# Lecture notes: a nanobody on a strand-and-loop face of an FeS cluster biogenesis protein

Target, FeS cluster biogenesis domain-containing protein from Paenibacillus (possibly one domain of a longer chain): MAERVLVKHAVAGRMLLDTSREAGVTYEVSRSGRGDQTVIELRGVTPEIGAAVMSLREELNLFLFEEPEQGDTIKHWFYVNSGDKVHYEENGGVLRISAAGEIVYNPKDYWD
Starting binder, a nanobody of 112 residues: EVQLVESGGGLVQAGGSLRLSCVASGISIRNHPLAWYRQPPGNERDWVATILLDFTRYADSVKGRFTVSRDNAKNTLYLQMNSLEPEDTATYYCWDEDVEIWGQGTLVTVSS

Numbering runs sequentially along each chain as shown, so binder positions need not match standard antibody schemes. Every structure and every outcome in these notes is a computed prediction, not a laboratory measurement.

The site combines a strand surface with neighboring loops. The strands supply K8, F63, K75, W77, Y79, I103 and Y105, a mix of aromatic, aliphatic and positively charged side chains. The loops supply A10 and V11 on one side and the stretch from N106 to W111 on the other.

In the starting model, CDR1 of the binder faces the second loop: R30 and N31 hydrogen-bond to the backbone of target Y110 and N106, H32 does the same at P107, and P33 touches Y105. In CDR2, T50, L52 and F55 lie over target W77 and I103, with L52 also reaching Y105, while R57 sits against Y79. In CDR3, E97 pairs with target K8, and D98 pairs with K75 and hydrogen-bonds to Y105. E100 also forms a salt bridge with K8. Framework residues Y37 and W47 meet A10 and V11. This design is the first reference; each step below is compared with the reference of the moment.

Step 1. So here's the deal with the S28->N, L53->K, F55->V variant: it is predicted to bind the target worse, and the reference stays. S28, in CDR1, only grazes target Y110, and L53, in CDR2, has no steady contact. F55, also in CDR2, rests on I103. None of the three new side chains gets a reliable placement. Valine offers less surface than phenylalanine, which may cost contact with I103, but the three swaps can't be separated here.

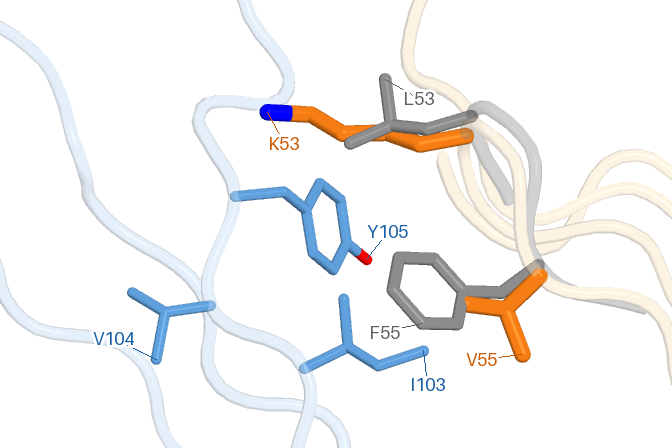
Close-up of F55->V and L53->K laid onto the earlier design's pose, old side chains gray, new ones orange, and target residues I103, V104 and Y105 blue. These views use one predicted model apiece and draw its polar contacts as dashes; the text goes by what most predictions agree on, which may be fewer bonds.

Step 2. Re: R30->W, T50->R, L52->W on this binder, the model expects looser binding to the target, so the reference is kept. R30 in CDR1 bonds to the backbone of target Y110; in CDR2, T50 touches W77 and L52 lies among W77, I103 and Y105. The model can't position the replacements with confidence. One plausible factor is bulk, since tryptophan is much larger than the leucine it replaces at 52.

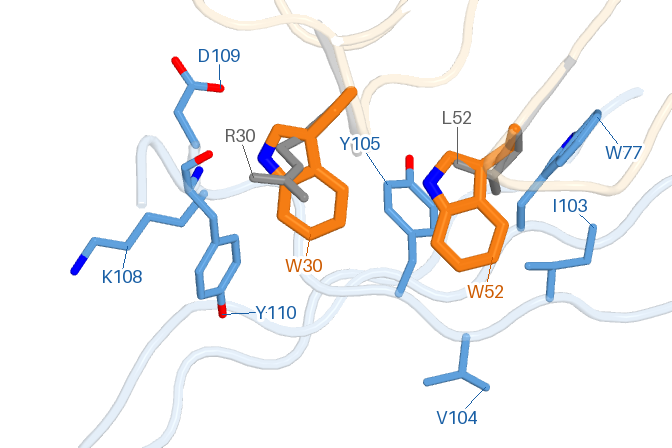
Close-up of R30->W and L52->W laid onto the earlier design's pose, with target residues W77, I103, V104, Y105, K108, D109 and Y110.

Step 3. When S28->A, L52->V and F55->P are introduced, the complex with the target is predicted to be weaker, and the reference is unchanged. All three swaps trim side chains: S28 at the edge of CDR1 near target Y110, L52 over W77, I103 and Y105, and F55 against I103. No new contact is modelled reliably. Less apolar surface in CDR2 is a likely contributor, though the swaps came as a set.

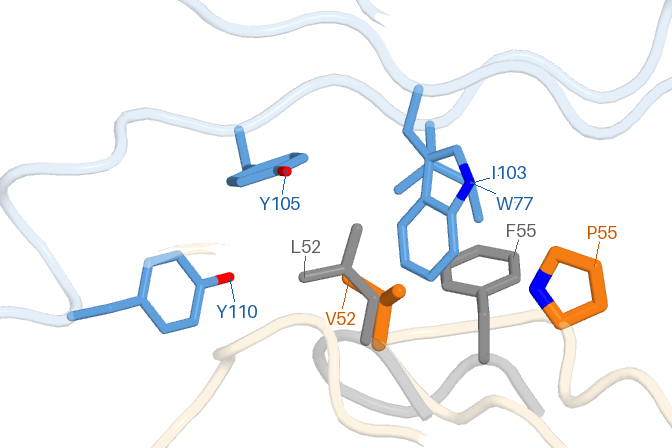
Close-up of L52->V and F55->P, with target residues W77, I103, Y105 and Y110.

Step 4. Assessed D98->E; the binder is predicted to underperform the reference, which stays in place. D98, in CDR3, forms a salt bridge with target K75, hydrogen-bonds to Y105 and touches P107. Glutamate keeps the negative charge but is longer, and its position is left unresolved. This suggests that charge alone isn't enough here and that side-chain length matters too.

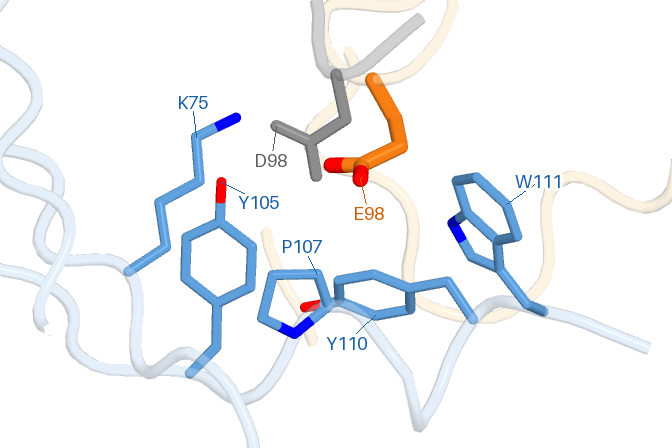
Close-up of D98->E, with target residues K75, Y105, P107, Y110 and W111.

Step 5. So here's the deal with the S28->M, L52->S, E97->Y variant: predicted binding to the target is worse, and the reference holds. L52 is the CDR2 residue in the apolar patch of W77, I103 and Y105; E97, in CDR3, pairs with target K8 and lies along F63. The new side chains have no dependable pose. Serine is small and polar where leucine was greasy, and tyrosine can't replace glutamate's charge beside K8. Either could contribute, and S28->M can't be judged alone.

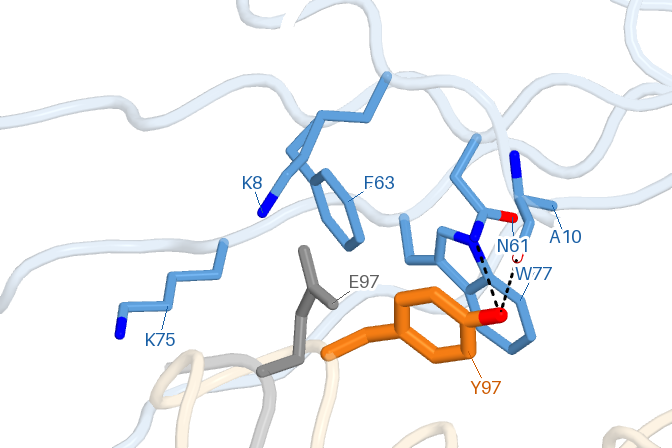
Close-up of E97->Y, with target residues K8, A10, N61, F63, K75 and W77.

Step 6. Re: T50->I, E97->F, D98->Q on this binder, the prediction is looser binding, and the reference carries on. T50 in CDR2 touches target W77, while E97 and D98 are the two CDR3 acids facing K8 and K75. The model gives no trustworthy placement for any replacement. Two negative charges opposite two lysines are removed together, a reasonable suspect, but the step doesn't show which swap matters most.

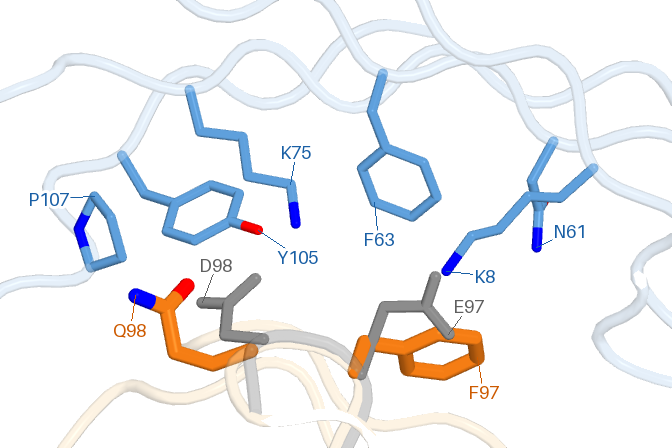
Close-up of D98->Q and E97->F laid onto the earlier design's pose, with target residues K8, N61, F63, K75, Y105 and P107.

Step 7. When L53->K is introduced, the complex with the target is computed to be weaker, and the reference remains. This is the CDR2 swap from step 1, now on its own. L53 has no steady contact with the target to lose, and the lysine isn't placed with confidence either. The contacts don't explain the result.

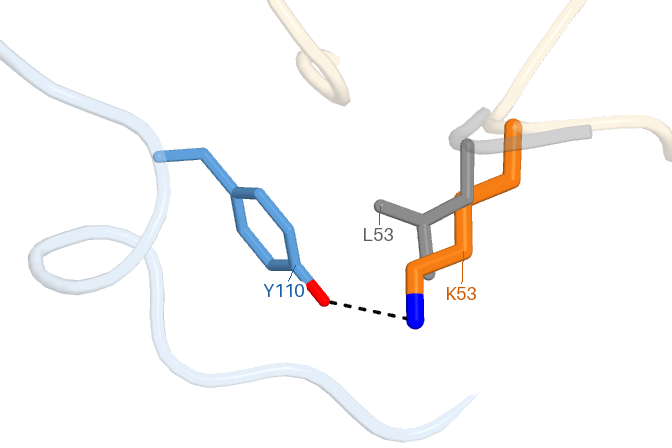
Close-up of L53->K, with target residue Y110.

Step 8. Assessed H32->K, E97->I, D98->P; the binder is expected to underperform the reference, which doesn't change. H32, in CDR1, bonds to the backbone of target P107 and rests against that proline. E97 and D98 make their salt bridges to K8 and K75. After the swaps, none of these positions has a settled pose. Isoleucine and proline carry no charge, so losing both lysine partners is a likely part of the cost; the share due to H32->K is unknown.

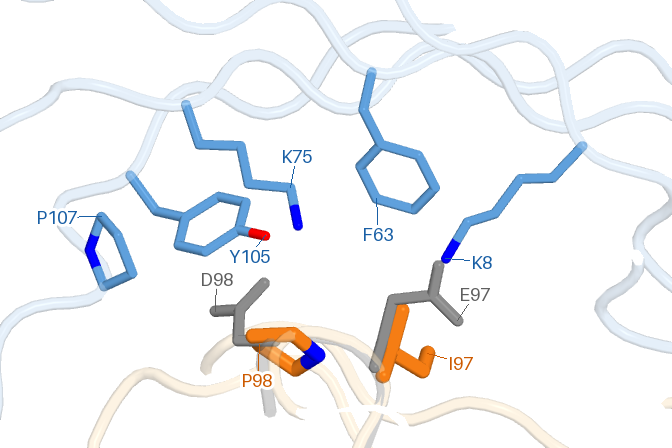
Close-up of D98->P and E97->I laid onto the earlier design's pose, with target residues K8, F63, K75, Y105 and P107.

Step 9. So here's the deal with the D98->I variant: it is predicted to bind the target worse, so the reference stays. This is a single swap in CDR3, at the residue that pairs with target K75, bonds to Y105 and touches P107. Isoleucine can form neither the salt bridge nor a side-chain hydrogen bond, which probably accounts for much of the loss, although its own pose is uncertain.

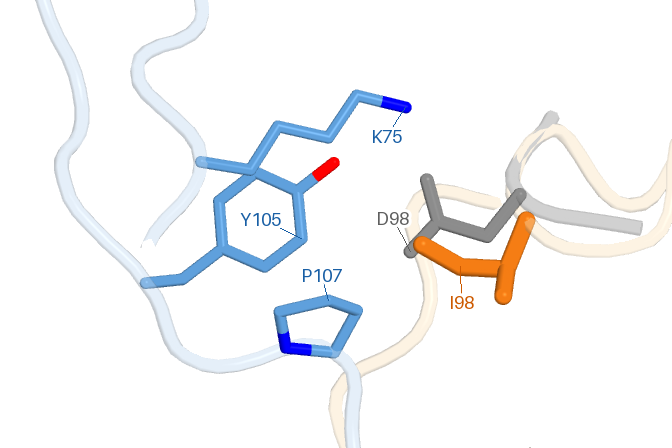
Close-up of D98->I laid onto the earlier design's pose, with target residues K75, Y105 and P107.

Step 10. Re: S28->N, P33->F, F55->V on this binder, the prediction is far tighter binding, and this variant becomes the new reference. In CDR1, N28 now rests on target Y110, and residue 33 trades proline's contact with Y105 for phenylalanine's contact with F63 and W77. In CDR2, V55 keeps I103 and adds W77 and Y79. N31 gives up its bond to the backbone of N106. An aromatic ring at 33 plausibly suits the aromatic strand residues. Step 1 had the other two swaps alongside L53->K and fell short, which hints at F33 without isolating it.

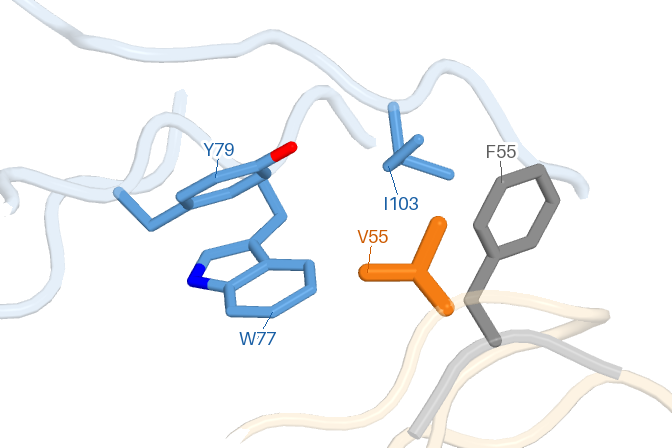
Close-up of F55->V, with target residues W77, Y79 and I103.

Step 11. When L52->R is introduced into the new reference, the complex with the target is predicted to be far weaker, and the reference stays. L52 in CDR2 still lies among target W77, I103 and Y105. The arginine has no reliable pose. A long, charged side chain is probably a poor match for this largely apolar patch, and here the swap stands alone.

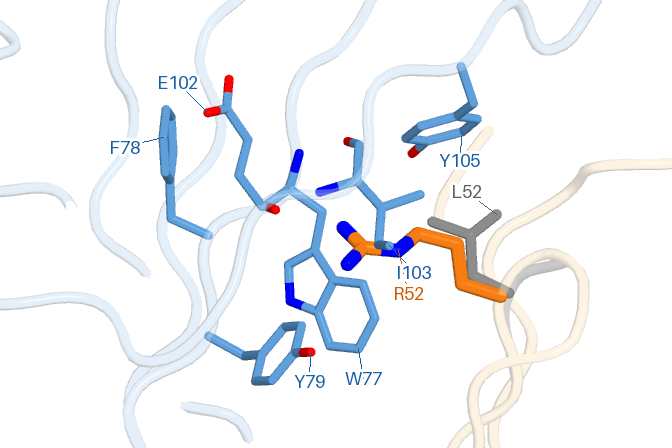
Close-up of L52->R laid onto the earlier design's pose, with target residues W77, F78, Y79, E102, I103 and Y105.

Step 12. Assessed N31->Y, H32->N, D98->L; the binder is predicted to underperform the reference by a wide margin, and nothing is carried forward. In the current reference, N31 touches target P107 and D109 and bonds to the backbone of D109; H32 holds P107, and D98 holds K75 and Y105. The model commits to no pose for the three replacements. Leucine can't pair with K75, a likely part of the loss, but the CDR1 swaps may add to it.

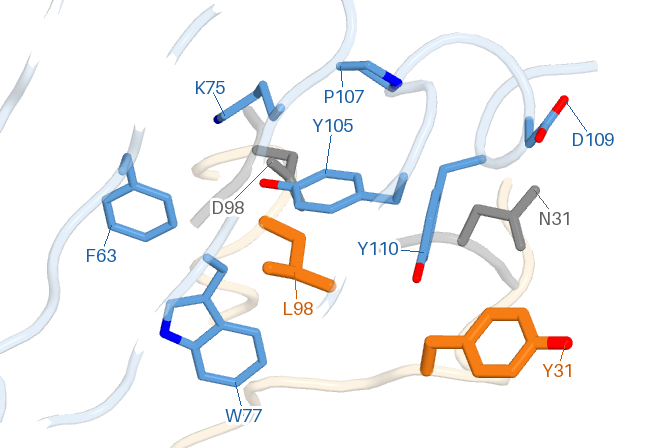
Close-up of D98->L and N31->Y, with target residues F63, K75, W77, Y105, P107, D109 and Y110.

Step 13. So here's the deal with the H32->K, F33->L, L52->I variant: it is predicted to bind the target far worse, and the reference is retained. Yet the new side chains are well placed. K32 keeps its P107 contacts and adds a salt bridge with target D109, L33 still meets F63 and W77 and adds Y105, and I52 keeps its neighbors. N28 gains contacts around D109, Y110 and W111, while N31 loses its touch on P107 and its bond to D109, and V55 loses W77. These modest losses don't clearly explain so large a drop.

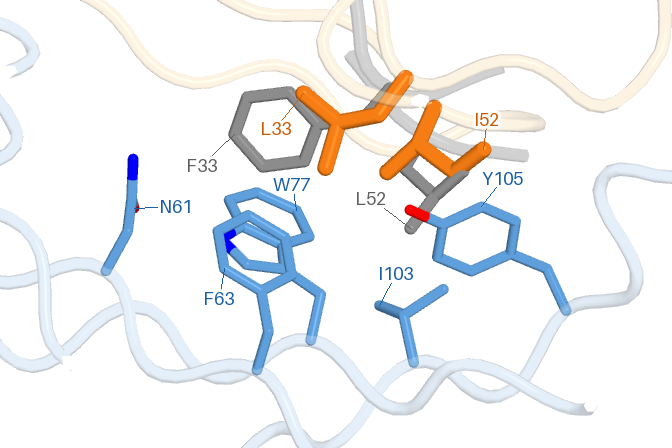
Close-up of F33->L and L52->I, with target residues N61, F63, W77, I103 and Y105.

Step 14. Re: D98->S on this binder, the model predicts much looser binding to the target, and the reference is untouched. Again a lone swap at the CDR3 residue facing target K75, Y105 and P107. Serine is polar but short and uncharged, so it can't form the salt bridge to K75, the likeliest reason for the loss. Its pose isn't resolved.

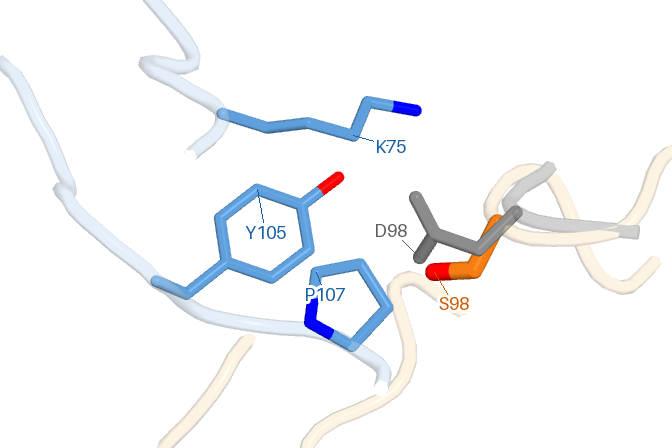
Close-up of D98->S laid onto the earlier design's pose, with target residues K75, Y105 and P107.

Step 15. When R57->Y is introduced, the complex with the target is predicted to be about the same, and the reference is kept. R57, at the end of CDR2, lies against target W77 and Y79 and hydrogen-bonds to N81 and the backbone of V80. Tyrosine keeps both aromatic contacts but not those bonds. Nearby, L53 picks up Y105 and V55 lets go of W77. Retained aromatic contact may offset the lost bonds.

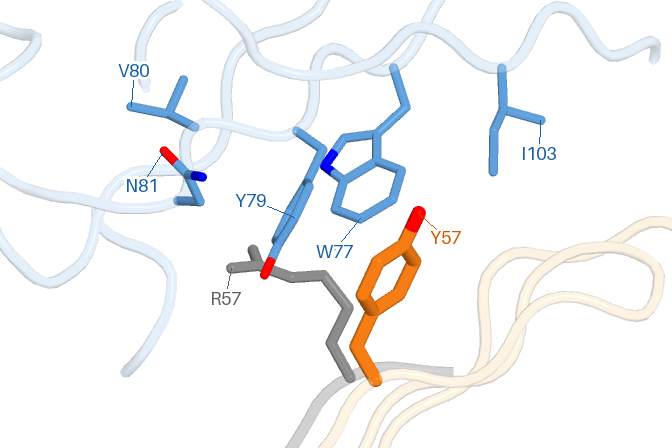
Close-up of R57->Y, with target residues W77, Y79, V80, N81 and I103.

Step 16. Assessed N28->L; the binder is predicted to outperform the reference and takes its place. In CDR1, N28 rests on target Y110; L28 instead touches D109 and W111. N31 loses its bond to the backbone of D109. An apolar side chain beside W111's large ring may more than repay that loss, and this swap was tested alone.

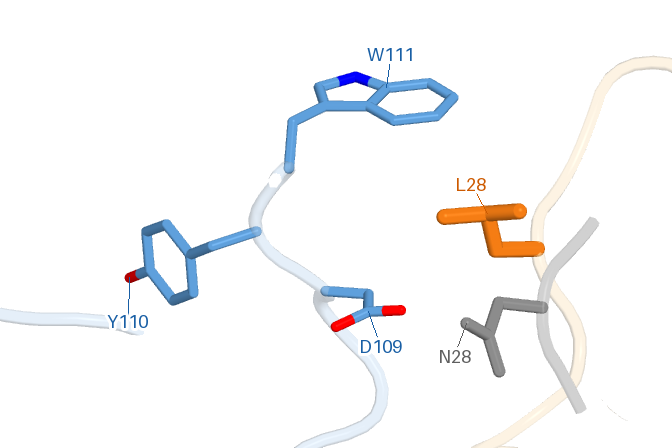
Close-up of N28->L, with target residues D109, Y110 and W111.

The overall best is therefore the step 16 design, which differs from the start by S28->L, P33->F and F55->V and is predicted to bind far better: EVQLVESGGGLVQAGGSLRLSCVASGILIRNHFLAWYRQPPGNERDWVATILLDVTRYADSVKGRFTVSRDNAKNTLYLQMNSLEPEDTATYYCWDEDVEIWGQGTLVTVSS

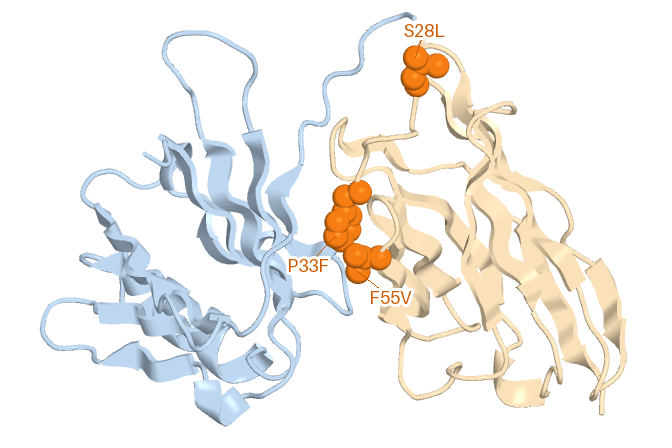
The whole final complex, target pale blue and binder pale orange, with the side chains that differ from the start shown as orange spheres.

What does this target want from a binder? The predictions favor an acid at 98 above all. Glutamate, isoleucine and serine each lose there as single swaps, so the advice is to keep aspartate itself, matched in charge and length to target K75 and Y105. Glutamate at 97, facing K8 and F63, also looks worth keeping, though its replacements were only tried in company.

Over target W77, I103 and Y105, the predictions favor leucine at 52. Arginine fails there alone; larger, smaller and polar options fail only within sets. At 33, a phenylalanine toward F63 and W77 came with the largest gain, and valine at 55 came with it, so credit is shared. At 28, an apolar leucine near W111 improves on asparagine. H32 is best left on P107, with the caveat that its swaps were never isolated. Position 57 appears tolerant, at least of tyrosine.

What to avoid, on these predictions, is charge in the apolar patch, loss of the acid facing K75, and lysine at 53, even though its penalty remains unexplained.